# Swapping side chains in a minibinder for a zinc ribbon protein

The target is a zinc ribbon domain-containing protein from Oscillospiraceae.

Target sequence: MNFFEELTVKVKKGAKTAVKASGDVANFTKNKMLLADLKDQIREKEMKIGHIVYCKSKEIECEYDGEDIEILCGEIESLKGKIADVELEINEFKNAKICENCGAASNKNNDYCPKCGHKF

Starting binder sequence: SDKYEKKLIKLIKFLRKKAKKDPKARRIVAYYRKKFYKAVKEGNDKKIMIIILLLFYEAADDIDIFSFFDDDDDDQ

This is the structural model for those sequences.
Amino acid sequence: MNFFEELTVKVKKGAKTAVKASGDVANFTKNKMLLADLKDQIREKEMKIGHIVYCKSKEIECEYDGEDIEILCGEIESLKGKIADVELEINEFKNAKICENCGAASNKNNDYCPKCGHKF
Amino acid sequence: SDKYEKKLIKLIKFLRKKAKKDPKARRIVAYYRKKFYKAVKEGNDKKIMIIILLLFYEAADDIDIFSFFDDDDDDQ
Repeated sequence: MNFFEELTVKVKKGAKTAVKASGDVANFTKNKMLLADLKDQIREKEMKIGHIVYCKSKEIECEYDGEDIEILCGEIESLKGKIADVELEINEFKNAKICENCGAASNKNNDYCPKCGHKF
Repeated sequence: SDKYEKKLIKLIKFLRKKAKKDPKARRIVAYYRKKFYKAVKEGNDKKIMIIILLLFYEAADDIDIFSFFDDDDDDQ
């Protein structure tokens, strides 16, 4: 069994532990996933807007009848605001030293983990 | 099913593909592979998950999030 297959096995067995895994590295991974989800939501709403405009241009029925472009635009702007907040959190974490024992983020100048005492 | 678990599995698939093409990603994978197997031998499930998350943190720091979600293609 290769390394990536063993990673998959451990993730499948440790899914509850991964959700409960404390430490800043778990929060960083969650923030990366949230960022991807927010961007995907924007892409979906932009696709709907584009389809509505295309259908209007061709004078054909739109699959997204009842969707309002102004409402979709407002939702996109709200999502962009959330993306900016998540990106700030990700960037703050980027320069951290991460404890291999507990997953806590630390100042790069620390010789020991401030949470669990593990020597870097 | 667990949405978090599914996303972690997608990250593993993406990392496998990246390590085929990117020498930096390959070196990071090799480093954490050693730590992973040491943690498995110790039976320390918490440390195993921390090492997996560290692997993603180190290897995925320059990944375009859009490319990550489009990485379902079978390359062989």

All structures here are predicted, and every binding outcome is computed from them rather than measured.

## Aromatic contacts and charged edges

Binder Leu55 touches target Phe3, while binder Tyr57 meets target Phe28, Phe93 and Ile98 and hydrogen-bonds to the target backbone. What follows from phenylalanine in place of both?

Result: Predicted binding is about the same, so the starting binder remains the working design. Phe55 adds target Phe4 and Leu7, and Phe57 keeps its packing without the hydrogen bonds.

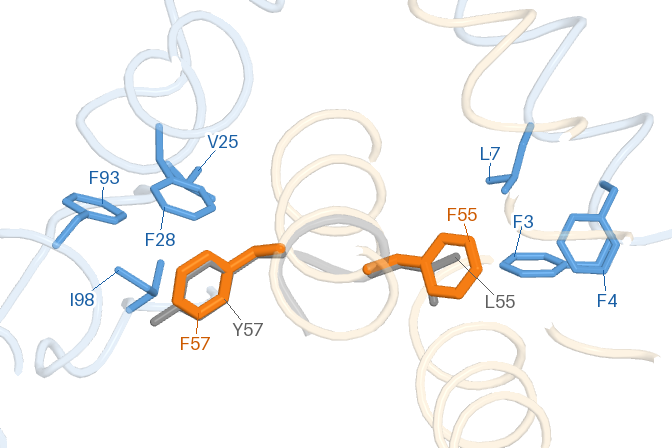
Phenylalanine in place of Leu55 and Tyr57 (old side chains gray, new orange), with target Phe3, Phe28 and Phe93 in blue. The close-ups each come from a single predicted structure, whose polar contacts are dashed; the text follows the consensus of the predictions, so the two can differ.

Binder Tyr37 contacts target Phe3 and Glu6, and binder Lys47 grazes target Glu100. How does a mutant fare with arginine in place of each, plus alanine in place of Tyr57?

Result: The modelled interaction holds level, and the swaps are dropped. Arg37 forms a salt bridge with target Glu6, Arg47 stays peripheral, and Ala57 retains only target Phe28. The ring at position 57 appears dispensable.

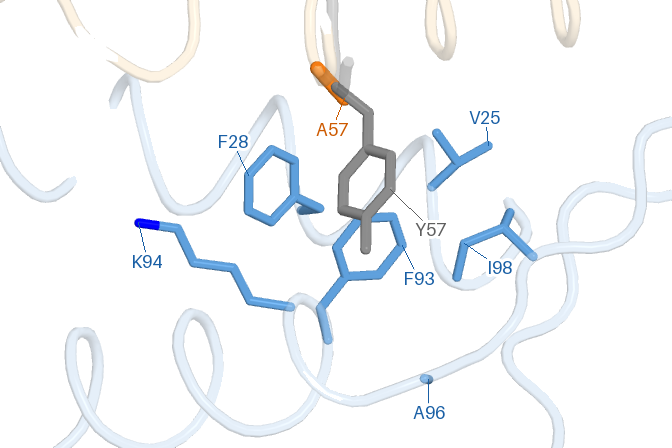
Alanine in place of Tyr57, near target Phe28, Phe93 and Ile98.

What about glutamate in place of Asp2, which has no steady contact, isoleucine in place of Leu11, which brushes target Thr29 and Met33, and glutamate in place of Asp61, which skims target Lys32?

Result: This mutant is computed to be neutral and is not kept. Glu61 reaches target Lys94, but these conservative, peripheral swaps probably alter little.

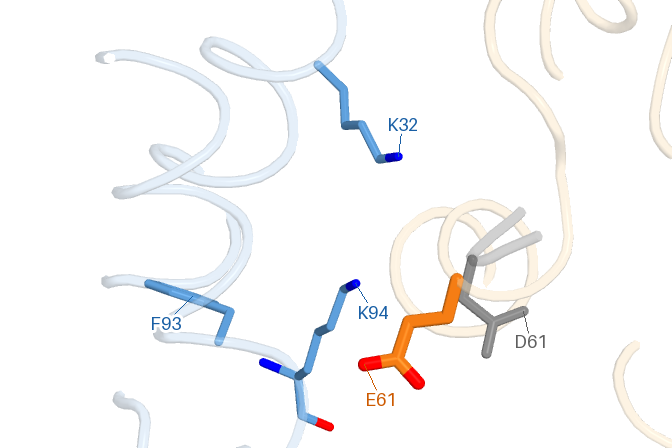
Glutamate in place of Asp61, near target Lys32 and Lys94.

Binder Tyr4 rests against target Val19, Lys30 and Met33, and binder Arg16 against target Phe4. What happens with phenylalanine in place of Tyr4, glutamate in place of Arg16 and lysine in place of the noncontacting Ala30?

Result: Predicted binding hardly moves, and the working design stands. Binder Phe4 trades target Val19 for Thr29, Glu16 still touches target Phe4, and Lys30 finds no partner.

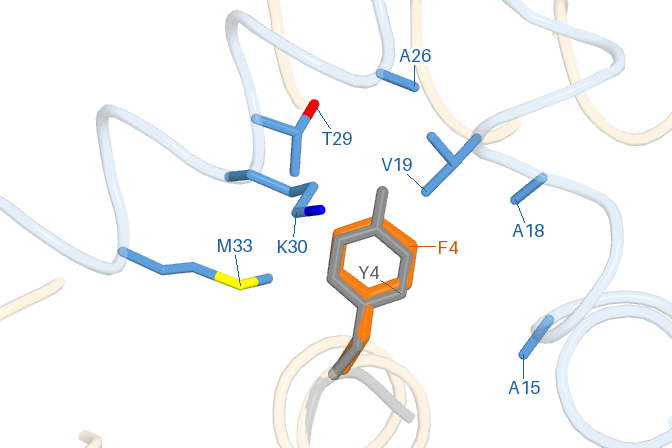
Phenylalanine in place of Tyr4, near target Val19, Thr29, Lys30 and Met33.

Does tyrosine in place of Arg16, beside target Phe4, make a difference?

Result: The computed effect is negligible, and the swap is dropped. Tyrosine keeps the contact, as glutamate does, suggesting a tolerant position.

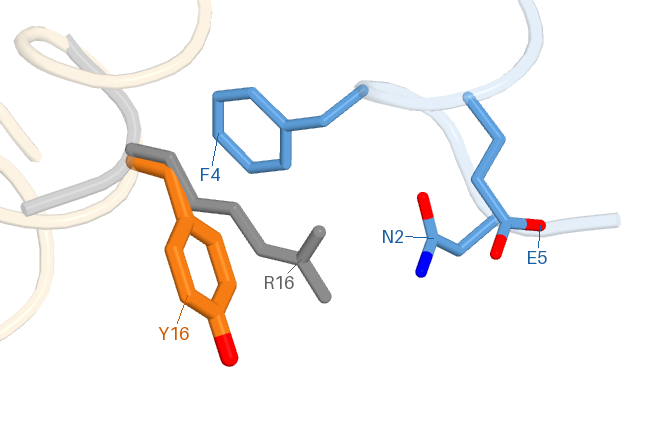
Tyrosine in place of Arg16, beside target Phe4.

## The hydrophobic center

Binder Phe36 lies against target Phe3, Glu6, Leu7 and Lys10, and binder Ile50 against target Glu100, Cys102 and Gly103. What comes of leucine in place of both, with isoleucine in place of Leu55, next to target Phe3?

Result: The mutant is predicted to bind far worse and is discarded. No reliable arrangement emerges, so its contacts are unknown. Losing the Phe36 ring is a plausible cause, though no swap is isolated.

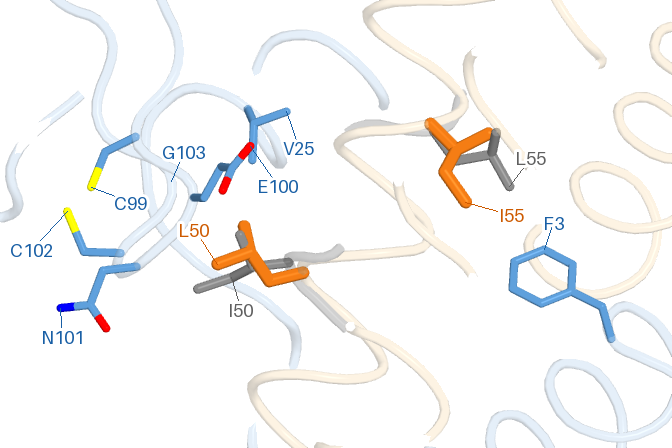
Leucine in place of Ile50 and isoleucine in place of Leu55, with target Phe3, Glu100 and Cys102.

Binder Leu8 touches target Val11 and Met33, Ile9 touches target Thr8 and Lys12, and Leu15 touches target Phe4. What is the effect of valine in place of Leu8, glutamate in place of Ile9 and tyrosine in place of Leu15?

Result: The modelled interaction gets much weaker, and nothing is kept. The binder cannot be placed with confidence. Changing size and polarity together may spoil this helix's nonpolar face.

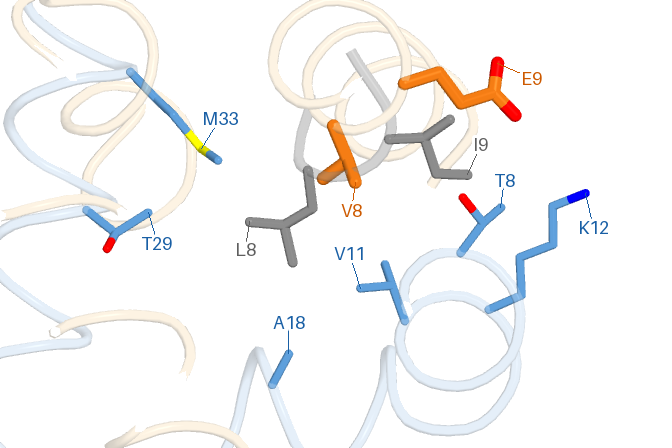
Valine in place of Leu8 and glutamate in place of Ile9, overlaid on the working design's pose near target Thr8, Val11 and Lys12.

Binder Tyr31 grazes target Glu100, Lys35 forms a salt bridge with it, and Leu54 sits against target Val25, Ile98 and Glu100. How about histidine in place of Tyr31, tyrosine in place of Lys35 and glutamate in place of Leu54?

Result: These swaps are predicted to destabilize the complex greatly and are rejected. There is no trustworthy pose, but removing a positive partner of target Glu100 while adding an acid nearby could be costly.

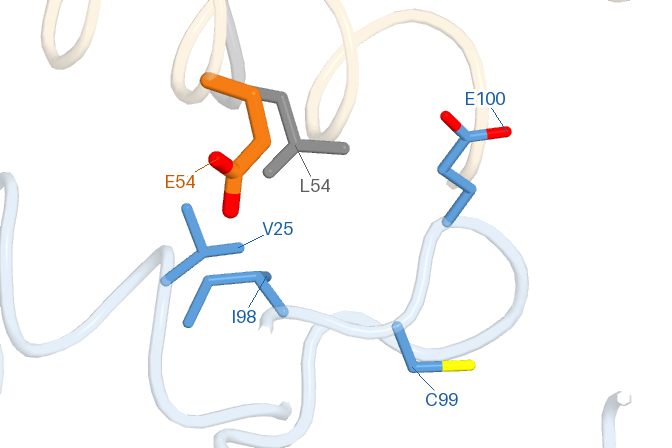
Glutamate in place of Leu54, overlaid on the working design's pose near target Val25, Ile98 and Glu100.

Binder Leu53 nestles against target Val25, Ala26 and Thr29. What does isoleucine in place of Leu53 do?

Result: It is computed to be unfavorable, so leucine stays. Ile53 keeps only target Val25, probably because branching closer to the backbone fits this surface less well.

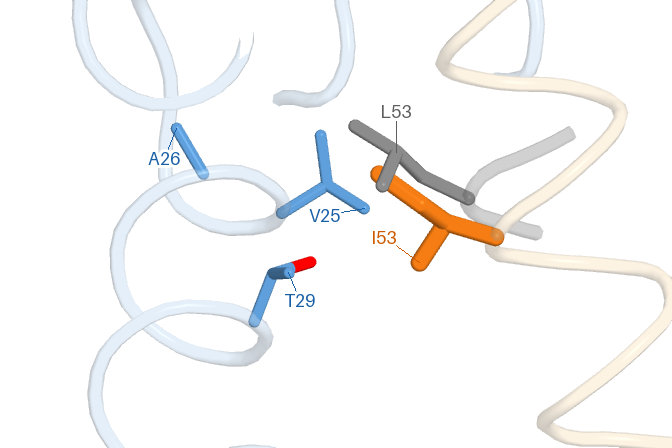
Isoleucine in place of Leu53, facing target Val25, Ala26 and Thr29.

## Around target Ala18 and Val19

Binder Met49 leans on target Ala18. How does glutamine in place of Met49 fare?

Result: The swap is predicted to strengthen binding and joins the working design. Gln49 touches target Val19 and hydrogen-bonds to the backbone of target Lys10. Its amide can donate a bond that methionine's side chain cannot, which may explain the gain.

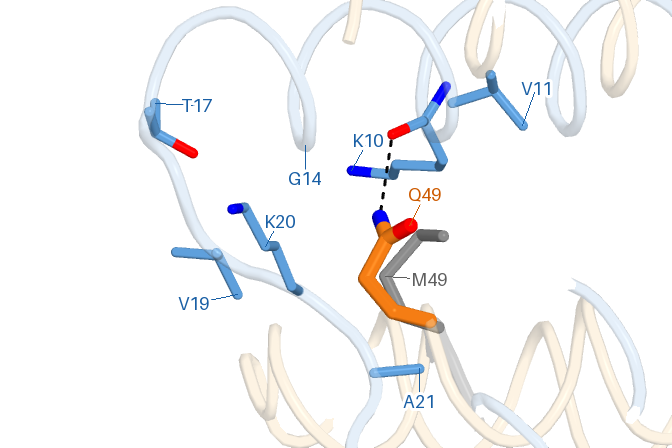
Glutamine in place of Met49, near target Lys10 and Val19.

Binder Tyr4 now rests only on target Met33. What happens with phenylalanine in place of Tyr4 as the sole swap?

Result: The modelled interaction gets weaker, and tyrosine is retained. The new ring touches target Lys30 and Met33, so its contacts do not explain the loss. The earlier neutral mutant carrying this swap suggests that context matters.

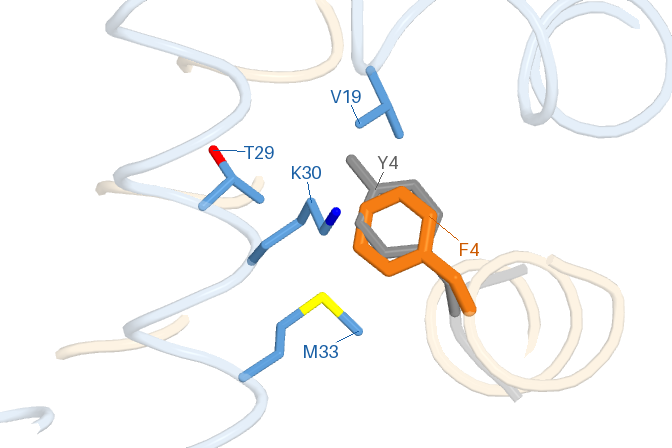
Phenylalanine in place of Tyr4, beside target Lys30 and Met33.

## The zinc ribbon and neighboring helices

Binder Lys47 skims target Glu100 and Asn101, Ile50 covers target Ala21, Glu100, Cys102 and Gly103, and Tyr57 meets target Phe28 and Ile98. What follows from arginine in place of Lys47, asparagine in place of Ile50 and alanine in place of Tyr57?

Result: This mutant is predicted to bind better and becomes the working design. Arg47 hydrogen-bonds to target Asn101, Asn50 bonds to the backbone of target Glu100 and Asn101, and Ala57 touches target Phe28 and Thr29. Polar partners seem to suit the target loop, although no swap earns the credit alone.

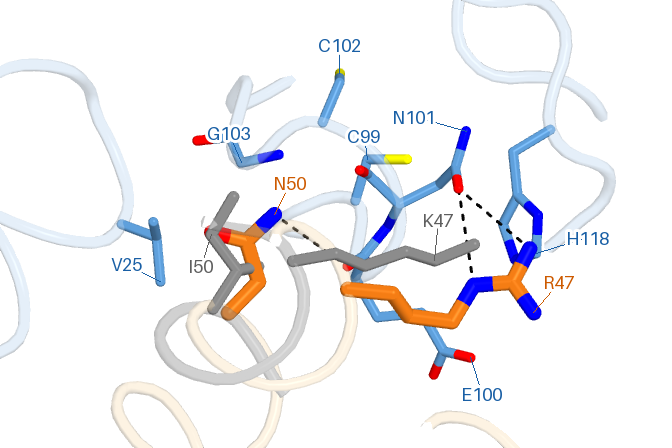
Asparagine in place of Ile50 and arginine in place of Lys47, near target Glu100 and Asn101.

Binder Lys35 and Asp61 form salt bridges with target Glu100 and Lys32 respectively, and Leu54 contacts target Val25, Ile98 and Glu100. What about arginine in place of Lys35, isoleucine in place of Leu54 and methionine in place of Asp61?

Result: The combination is computed to be highly unfavorable and is dropped. Arg35 preserves its salt bridge, but Ile54 loses target Val25 and Met61 moves to target Lys94. Lost packing and lost charge pairing may both contribute.

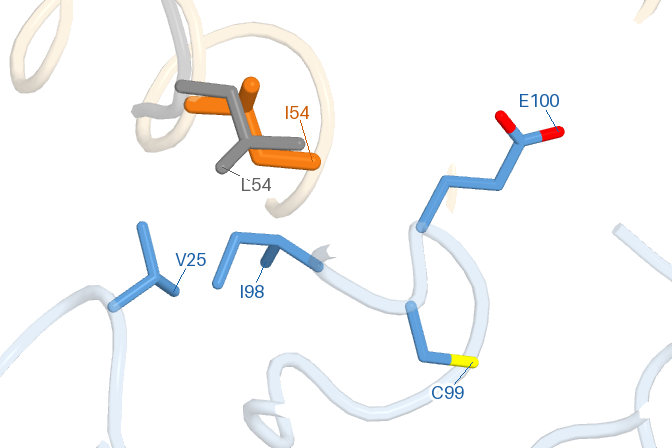
Isoleucine in place of Leu54, near target Val25, Ile98 and Glu100.

Binder Arg33 touches target Phe3, Leu53 fits against target Val25, Ala26 and Thr29, and Phe68 brushes target Asp40. How does the complex respond to phenylalanine in place of Arg33, tyrosine in place of Leu53 and serine in place of Phe68?

Result: The swaps are predicted to weaken binding sharply, and none is kept. Phe33 still meets target Phe3, Tyr53 exchanges target Ala26 for Ala21, and Ser68 has no steady contact. Tyrosine may fit poorly at a site that also disfavors isoleucine.

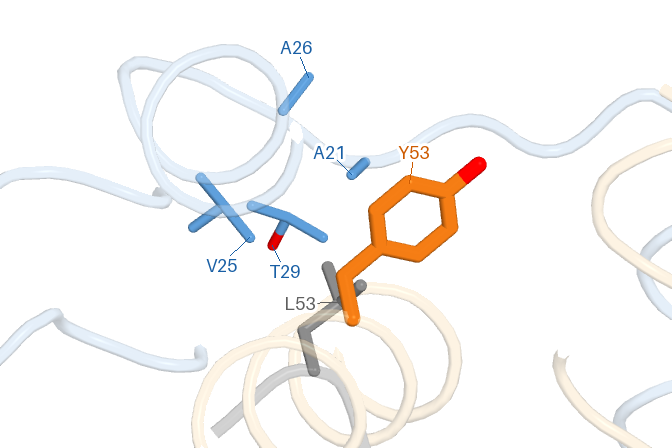
Tyrosine in place of Leu53, among target Ala21, Val25, Ala26 and Thr29.

Binder Leu8 contacts target Val11 and Met33, Lys46 grazes target Asn101 and Cys102, and Arg47 engages target Glu100 and Asn101. What comes of alanine in place of Leu8 and glutamate in place of both Lys46 and Arg47?

Result: The mutant is predicted to bind worse, leaving the working design unchanged. Glu46 gains target Ala21 and Ser22, but Ala8 loses target Met33 and Glu47 lacks arginine's hydrogen bond. Binder Lys35 also loses its salt bridge. The added acids may repel target Glu100.

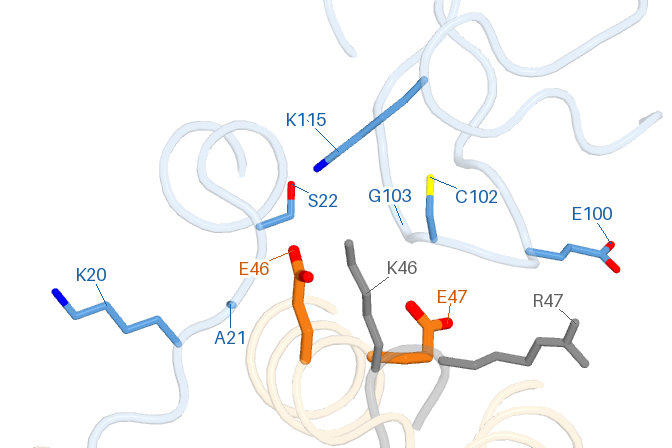
Glutamate in place of Lys46 and Arg47, near target Ala21, Ser22 and Glu100.

Binder Lys13 has no steady contact, Arg16 touches target Phe4, and Ala60 touches target Lys32. What is the effect of arginine in place of Lys13, glycine in place of Arg16 and leucine in place of Ala60?

Result: The modelled interaction gets stronger, and all three swaps are kept. Leu60 spans target Lys32 and Met33, while Arg13 stays unengaged and Gly16 scarcely reaches target Phe4. Leucine's larger nonpolar surface is a plausible reason, though it is not tested alone.

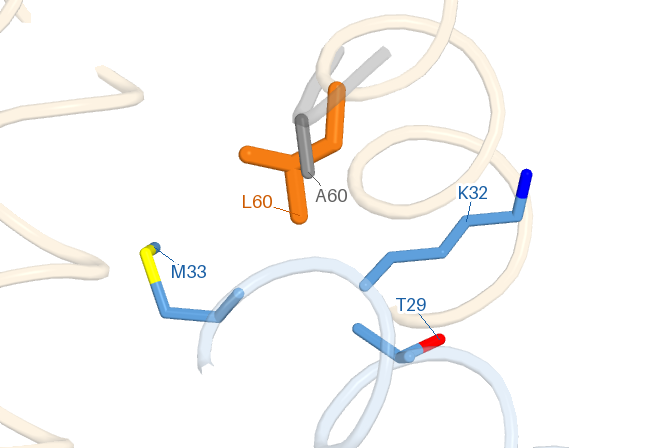
Leucine in place of Ala60, near target Thr29, Lys32 and Met33.

## The whole interface

This last mutant is the best overall and is predicted to bind far better than the starting binder. It carries Arg13, Gly16, Arg47, Gln49, Asn50, Ala57 and Leu60.

Final binder sequence: SDKYEKKLIKLIRFLGKKAKKDPKARRIVAYYRKKFYKAVKEGNDKRIQNIILLLFAEALDDIDIFSFFDDDDDDQ

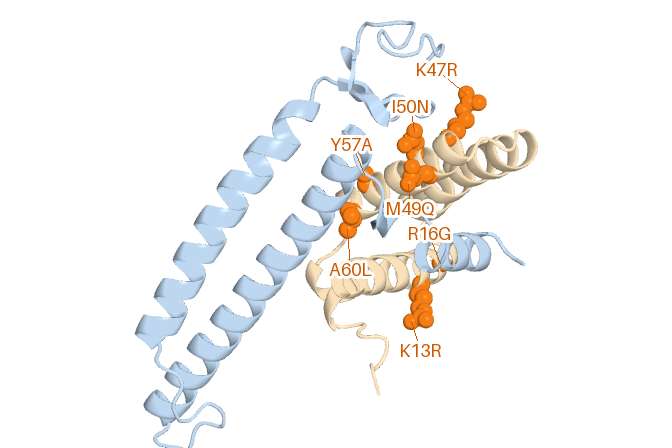
The final complex, with the target pale blue, the binder pale orange and side chains that differ from the start as orange spheres.

The predictions favor a nonpolar center, with binder Leu8, Ile12, Phe36 and Ile52 covering the target helix from Phe3 to Val11. They favor leucine at binder positions 53 and 54 against target Val25, and apparently at 60 against target Lys32 and Met33. Binder positions 16 and 57 tolerate varied side chains.

Around that center, they favor polar binder residues: Tyr4, Gln49, Asp61 opposite target Lys32, and Lys35, Arg47 and Asn50 around target Glu100. They disfavor isoleucine at position 53 and, judging from combined swaps, acids near target Glu100, a bulky ring at 53 and smaller side chains at 8 or 36.